# Mutational analysis of a nanobody designed against desulfoferrodoxin

The target was desulfoferrodoxin from Erysipelotrichia.

Target sequence: MRFYKCDICGNFVAMVEDSGVNPFCCGQKMTEVVANTQEEVATEKHIPVIEVKDNKAIITVGDVLHPMIKVHWIEWILLVTTEGNKRKVLSPNDAPVAEFALLPNEKVLSAYAYCNLHGLWKRDNN

Starting nanobody, numbered sequentially along the chain: QVQLAETGGGLVQPGGARTLSCAASESDFEKYLMGWYRQAPGKPRELVAEIDSEGDSAYGDSLKGRFTISRDNAANTVNLQMNNLAPEDTALYYCNAIRKEGGKAYDYWGQGTQVTVSS

In silico complex, binder last:
Amino acid sequence: MRFYKCDICGNFVAMVEDSGVNPFCCGQKMTEVVANTQEEVATEKHIPVIEVKDNKAIITVGDVLHPMIKVHWIEWILLVTTEGNKRKVLSPNDAPVAEFALLPNEKVLSAYAYCNLHGLWKRDNN
Amino acid sequence: QVQLAETGGGLVQPGGARTLSCAASESDFEKYLMGWYRQAPGKPRELVAEIDSEGDSAYGDSLKGRFTISRDNAANTVNLQMNNLAPEDTALYYCNAIRKEGGKAYDYWGQGTQVTVSS
């Protein structure tokens, strides 16, 4: 799944159907937001942890819980499965966790987390 | 560009206490999210505590409520009070400052101060 952000107005979009053409916003091409998959900039843990049990996917950000304060929090968690995608919006007073119900035979493919300061992070479920 | 200078590290006996201090060299100190991170040998850097300009703070899970962050906006300082220190608290402790400008967040780091808890 590919994501883009407008550097002028801050619109953030996910490509529901991706033709490969970059979207425009505010008269210019939007900047692709590429998810980070490694903790190479050593701040807090951002890479989602995926746990599947009892027909649920439990996504925690991250190995050590990410802060959830007004100016620094995980804005949302997005789950990609064989059935599509599911998104949970979080507020600063929430835990950095999302639970998603799974249908029978629904498989988790990946999870994304977005930090308002440190951008987009991803874990692939191999 | 803010410059950060940590002080207060050193050797500590188990059960001891220590206060780390970070001085910031910037006139716009109140615009920064201030924090402390630590990195033990062979482990990734982890959040210890952070505090916004209004005094709202968050702490890392590994602290078990033993640490307290505070800031003095008039003095351009942020402090970390550490209590009941244990060998697992041995790490290089870094001051961090984050500022948003033009829709982007910028991280600034001190050089770190070592805290060593004897076993």
């Amino acid at each position: 799944m590919r994501f883009y952000k407008c550097d002028i107005c801050g619109n953030f979009v996910a490509m529901v159907e991706d033709s490969g053409v970059n979207p425009f916003c505010c008269g210019q091409k939007m900047t692709e937001v590429v998810a980070n998959t490694q903790e190479e900039v050593a701040t807090e843990k951002h890479i989602p942890v995926i746990e599947v049990k009892d027909n649920k996917a439990i996504i925690t950000v991250g190995d050590v819980l990410h802060p959830m304060i007004k100016v620094h929090w995980i804005e949302w968690i997005l789950l990609v499965t064989t059935e599509g995608n599911k998104r949970k919006v979080l507020s600063p007073n929430d835990a950095p966790v999302a639970e998603f119900a799974l249908l029978p035979n629904e498989k988790v493919l990946s999870a994304y987390a977005y930090c308002n300061l440190h951008g987009l992070w991803k874990r692939d479920n191999n | 560009q803010v410059q950060l200078a940590e002080t207060g590290g050193g050797l500590v006996q188990p059960g001891g206490a220590r206060t780390l201090s970070c001085a910031a060299s910037e006139s716009d100190f109140e615009k920064y999210l201030m924090g402390w991170y630590r990195q033990a040998p062979g482990k990734p850097r982890e959040l210890v505590a952070e505090i916004d300009s209004e005094g709202d703070s968050a702490y890392g899970d590994s602290l078990k409520g033993r640490f307290t962050i505070s800031r003095d906006n008039a003095a351009n300082t942020v402090n970390l009070q550490m209590n009941n220190l244990a060998p697992e608290d041995t790490a290089l402790y870094y001051c961090n400052a984050i500022r948003k400008e033009g829709g982007k967040a910028y991280d600034y780091w001190g050089q770190g101060t070592q805290v060593t808890v004897s076993s």

All structures and mutational effects were predicted by computation, and none was measured experimentally.

## A58F/I98F

The predicted consequence of A58F/I98F was greatly weakened binding. In the parent, here the starting nanobody, Ala58 in CDR2 grazed target Pro67 and Ile69, while Ile98 in CDR3 rested against target Leu117. The design had no reliable pose. Either aromatic ring may have been too bulky, and the starting nanobody was retained.

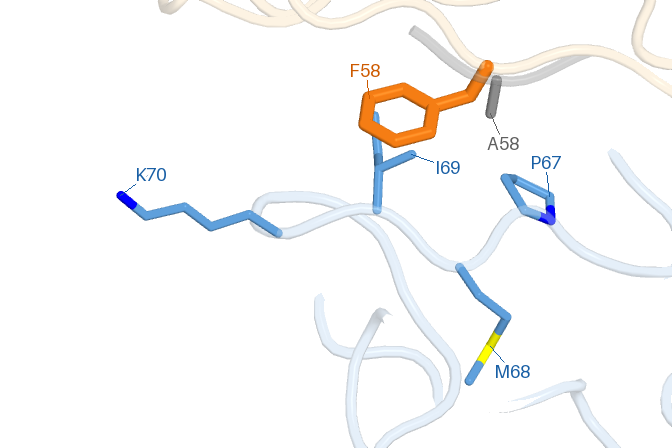
A58F overlaid on the parent's pose near target Pro67 and Ile69, with the old side chain gray, the new one orange and target residues blue. Only one of the repeated predictions is pictured each time, with dashes for its possible hydrogen bonds; the description keeps to bonds found in a majority of the models.

## L33W/A58I

Computed against the parent, L33W/A58I was strongly negative for binding. Leu33 in CDR1 had packed against target Val71 and His72, and no dependable pose emerged with the substitutions. Tryptophan may have overfilled this site, although the branched isoleucine at 58 could also have interfered.

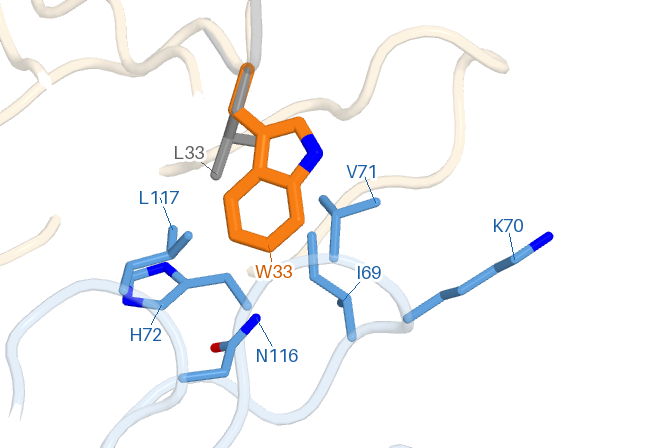
L33W overlaid on the parent's pose near target Val71 and His72.

## S57W/D107Q

When S57W/D107Q was introduced, predicted affinity fell. Trp57 in CDR2 only brushed target Ile69, as serine had, and Gln107 in CDR3 kept the aspartate's hydrogen bond to target His118. However, the pose shifted, and binder Tyr37 lost its hydrogen bond to target Glu44 while binder Lys100 left target Leu117. These indirect losses may explain the decline.

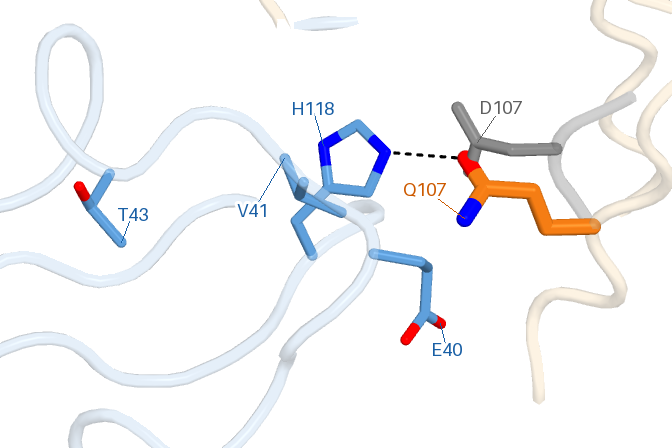
D107Q with target Glu40, Val41, Thr43 and His118.

## I98R/G103R

I98R/G103R sharply weakened modelled binding. Within CDR3, Ile98 had provided nonpolar contact with target Leu117, and Gly103 had lain at the edge of target Lys5. No credible pose remained. Placing positive charges beside a leucine and a lysine was plausibly unfavorable, but the two effects could not be separated.

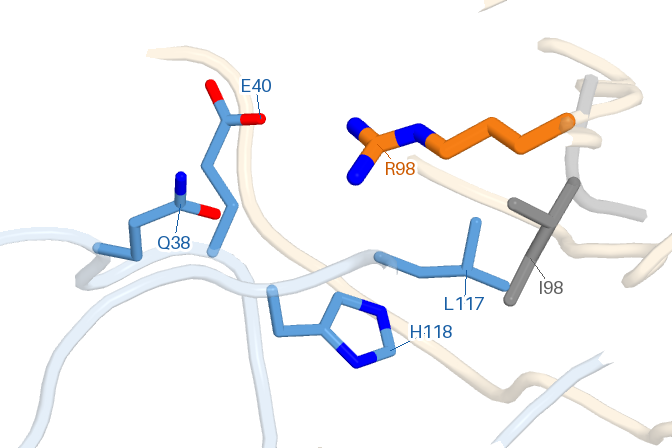
I98R with target Gln38, Glu40, Leu117 and His118.

## D52P/D107N

Relative to the parent, the computed outcome of D52P/D107N was heavily negative. Asp52 in CDR2 had lain against target Val71, and Asp107 had hydrogen-bonded to target His118. The design could not be placed with confidence. Proline may have distorted CDR2, or the neutral amide may have been a poorer partner for the histidine.

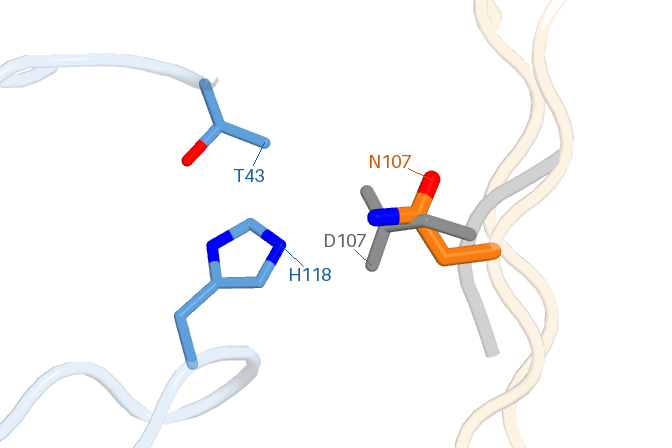
D107N overlaid on the parent's pose near target Thr43 and His118.

## L33Y/S57N

With L33Y/S57N in the binder, expected affinity dropped steeply, and the pose was uncertain. Ser57 had scarcely reached target Ile69, so the likelier cause was the loss of Leu33 against target Val71 and His72. As with tryptophan, an aromatic ring may have fitted poorly there.

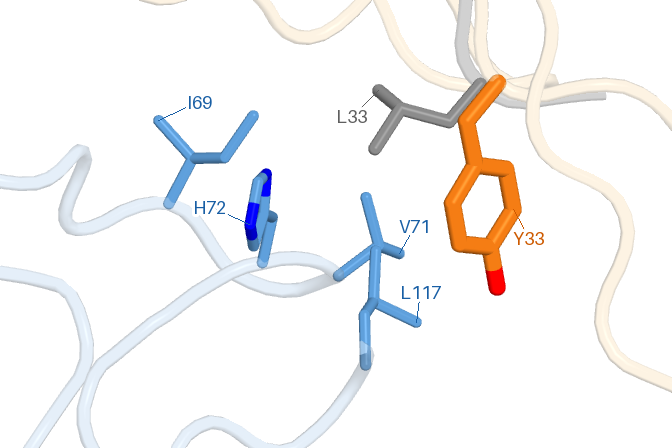
L33Y with target Ile69, Val71, His72 and Leu117.

## S57L/D107Y

The modelled consequence of S57L/D107Y was much weaker binding, without a trustworthy pose. Leucine replaced a serine marginal to target Ile69, and tyrosine replaced the compact carboxylate bonded to target His118. Every substitution of Asp107 had accompanied a decline, suggesting a preference for aspartate, though none was tested alone.

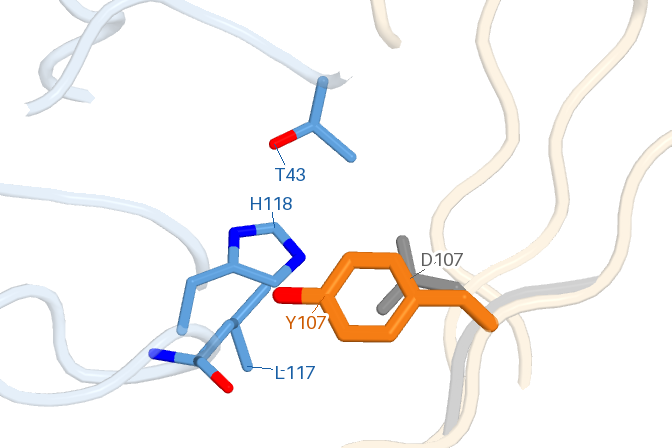
D107Y overlaid on the parent's pose near target Thr43, Leu117 and His118.

## D56E/G102R

Compared with the parent, D56E/G102R was computed to be positive for binding. Asp56 in CDR2 had only skirted target Ile69 and Lys70, whereas Glu56 packed against Ile69, presumably helped by its extra methylene. Arg102 in CDR3, like the glycine before it, made no persistent target contact. The pose shifted and binder Tyr37 lost its hydrogen bond to target Glu44, so that bond appeared dispensable. This design became the parent.

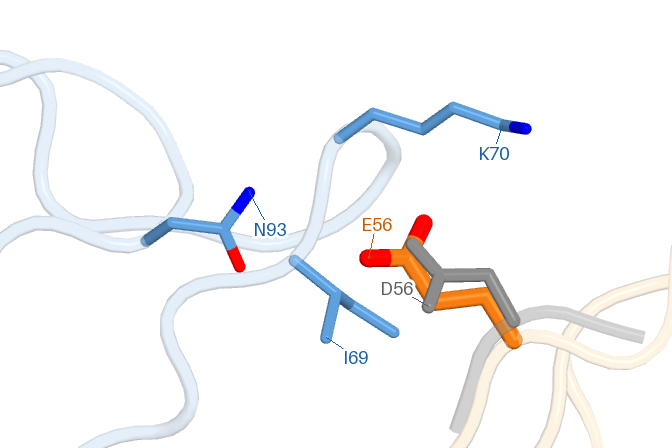
D56E with target Ile69, Lys70 and Asn93.

## E54P/G103V

On introducing E54P/G103V, predicted affinity rose. Pro54 in CDR2 gave up the glutamate's faint contact with target Lys70. Val103 formed a backbone hydrogen bond to target Lys5, which glycine had merely grazed, and packed against target Asp7 and Gly10. Binder Arg102 also gained a hydrogen bond to the backbone of target Ile8. Better seating of CDR3 was a plausible explanation, and both mutations were carried forward.

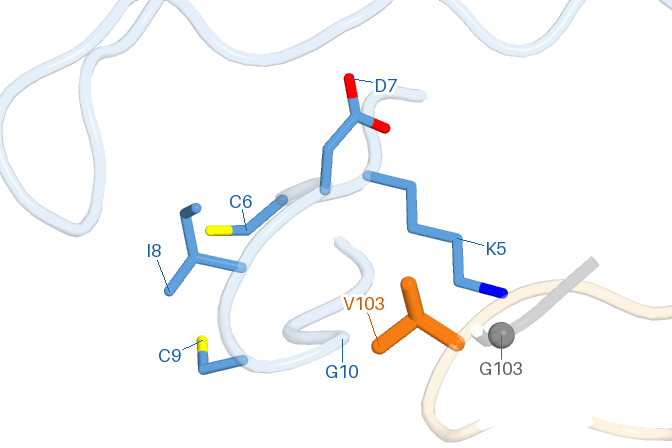
G103V beside the target segment from Lys5 to Gly10.

## S53G/S57T

S53G/S57T essentially preserved predicted binding. Neither serine nor glycine at CDR2 position 53 engaged the target steadily, and Thr57 remained as peripheral to target Ile69 as serine had been. Binder Tyr37 lost its packing against target Lys45 at no evident net cost. The parent was kept.

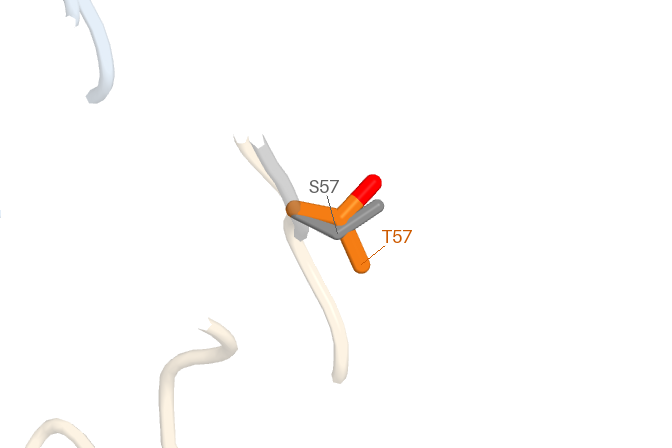
S57T, with no target residue near enough to be drawn.

## E50G/A105G

The computed result of E50G/A105G was far below the parent's. Glu50 in CDR2 had packed against target Pro67, Ile69 and His72 and hydrogen-bonded to that histidine, while Ala105 in CDR3 had contacted target Leu117. The glycines removed both side chains and may have loosened the loops, and no reliable pose was found.

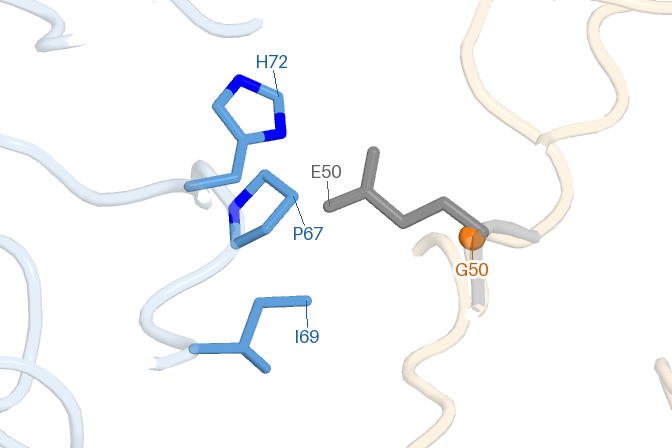
E50G overlaid on the parent's pose near target Pro67, Ile69 and His72.

## D52A/P54D

When D52A/P54D was placed in the binder, modelled affinity increased. Ala52 made less contact with target Val71 than aspartate had, but Asp54 formed a salt bridge with target Lys70, where proline had offered no steady contact. The new charge pair probably helped, as might the removal of a carboxylate beside the nonpolar valine. This design became the parent.

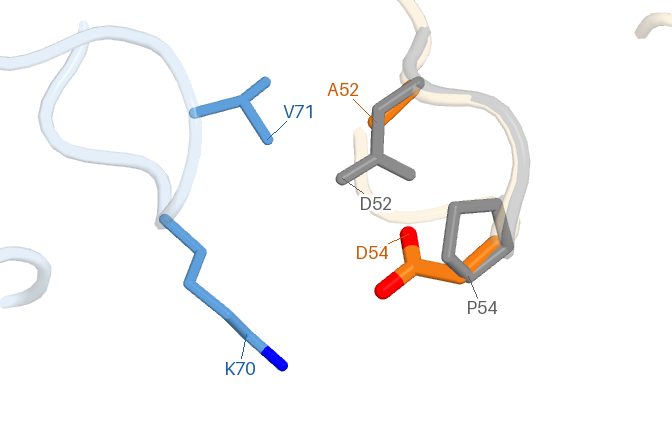
D52A/P54D with target Lys70 and Val71.

## K100H/V103G

The expected consequence of K100H/V103G was a large loss of binding. His100 still packed against target Leu117 but lacked the lysine's hydrogen bond to the backbone of target Asn116. Gly103 kept the backbone bond to target Lys5 but lost the packing against target Asp7 and Gly10. The lysine's reach and the valine's nonpolar surface may therefore both have supported CDR3.

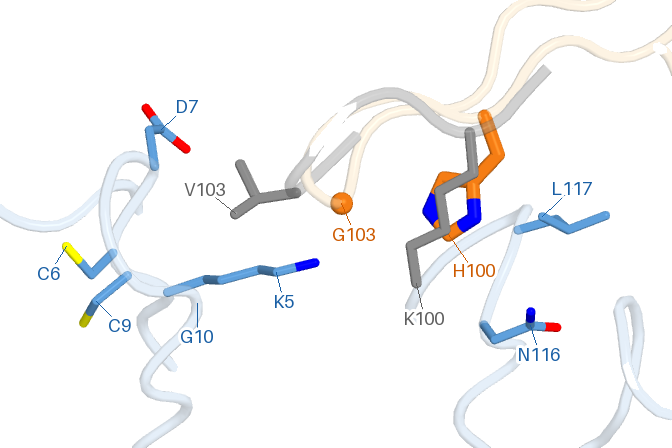
K100H/V103G with target residues including Lys5, Asp7, Gly10, Asn116 and Leu117.

## E50D/A52E

Against the parent, E50D/A52E was computed to be markedly negative and gave no convincing pose. Aspartate retained the charge of Glu50 but may have been too short to span target Pro67, Ile69 and His72. Glu52 also placed a long, charged side chain where alanine had just reached target Val71.

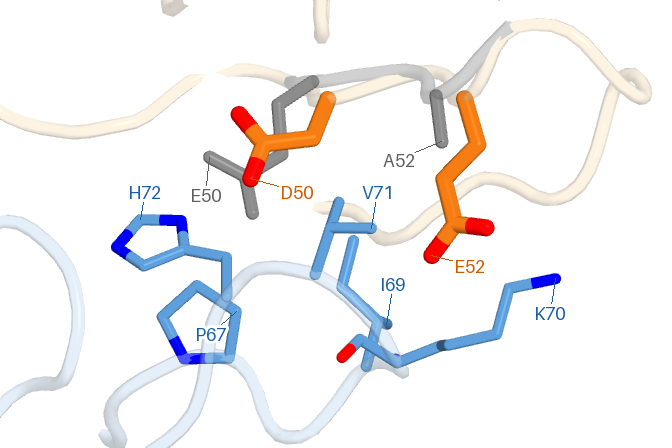
E50D/A52E overlaid on the parent's pose near target Pro67, Ile69, Val71 and His72.

## S57T/A58S

With S57T/A58S introduced, predicted affinity held about level. Thr57 again only brushed target Ile69, and Ser58 packed against target Pro67 as the parent's alanine did. These small side chains appeared tolerated but added nothing, and the parent was unchanged.

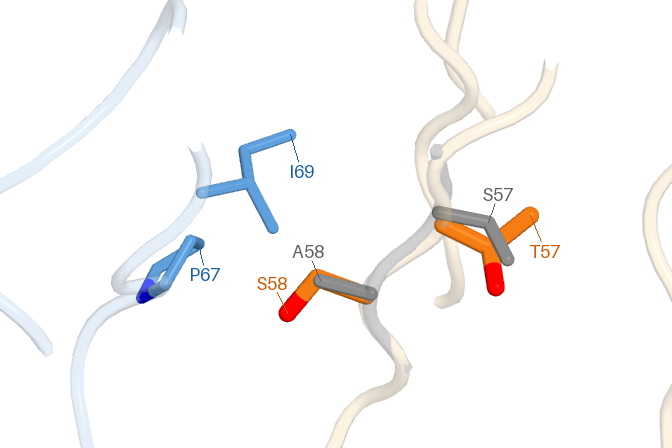
S57T/A58S with target Pro67 and Ile69.

## D54E/A58E

D54E/A58E weakened modelled binding. Glu58 maintained the packing against target Pro67, but Glu54 lost the aspartate's salt bridge to target Lys70. Glutamate had also engaged Lys70 poorly in the starting nanobody, suggesting that length mattered as well as charge. A penalty from the new charge at 58 could not be excluded.

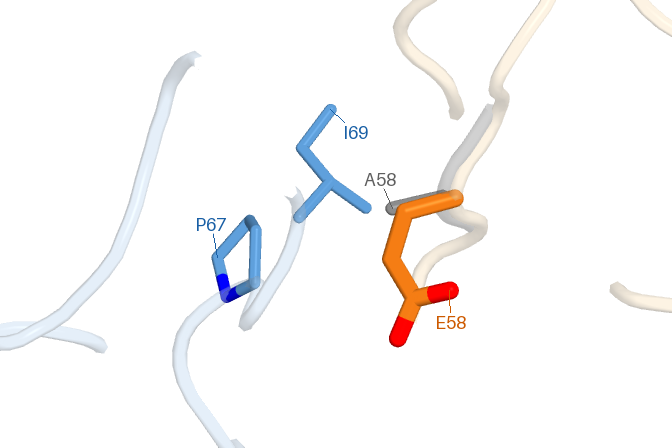
A58E with target Pro67 and Ile69.

## L33N/V103I

Computed against the parent, L33N/V103I was strongly unfavorable. Asn33 retained contact with target Val71 but lost the leucine's packing against His72. Ile103 kept its backbone bond to target Lys5 and its contact with Asp7, but packed against Lys5 instead of Gly10. Elsewhere, binder Ala52 settled against target Val71 and binder Leu47 left target Lys45. The smaller, polar asparagine may have filled its site poorly, although these modest changes did not fully explain so large a decline.

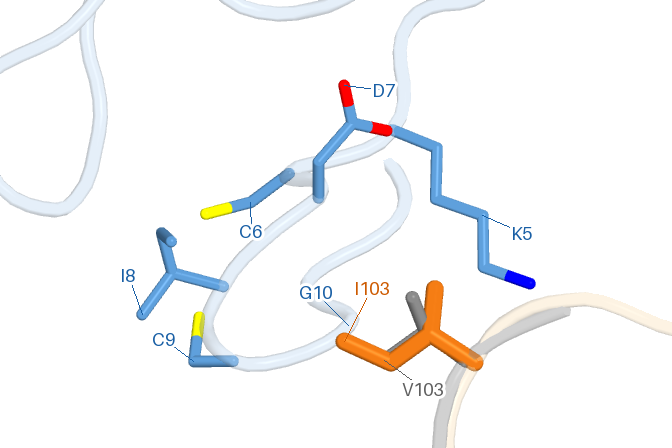
V103I beside the target segment from Lys5 to Gly10.

## The final design and the preferences of the target

The best design was the one obtained with D52A/P54D. It differed from the starting nanobody by D52A/E54D/D56E/G102R/G103V and was predicted to bind far better, with a confidently modelled interface.

Final sequence: QVQLAETGGGLVQPGGARTLSCAASESDFEKYLMGWYRQAPGKPRELVAEIASDGESAYGDSLKGRFTISRDNAANTVNLQMNNLAPEDTALYYCNAIRKERVKAYDYWGQGTQVTVSS

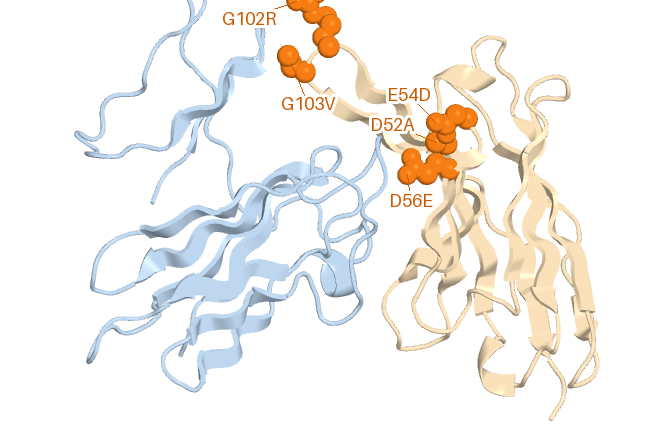
The final complex, with the target pale blue, the binder pale orange and side chains differing from the start as orange spheres.

Along the target loop from Pro67 to His72, the predictions favored a medium aliphatic side chain at binder position 33 and a glutamate at 50 able to both pack and hydrogen-bond against His72. They also favored a short acid at 54 to pair with target Lys70, and a longer one at 56, which in the final model packed against Ile69 and bonded to the Lys70 backbone. Small residues suited binder positions 52 and 58, while 53 and 57 tolerated the modest changes tried.

In CDR3, the favored arrangement placed Ile98, Lys100 and Ala105 against target Leu117, with Lys100 also bonded to the target Asn116 backbone and Asp107 to target His118. Binder Arg102 and Val103 extended the interface to the target segment from Lys5 to Gly10. Framework Tyr37, Leu47 and Asp61 supplied further packing, while binder Glu46 remained close to the like-charged target Glu44, a possible repulsion that was never tested.

Because mutations were made in pairs, these individual preferences remained inferences. With that qualification, the predictions argued against aromatic or small polar residues at 33, shortening Glu50, proline or glutamate at 52, bulky residues at 58, and replacing Ile98, Lys100, Val103 or Asp107 with the alternatives examined.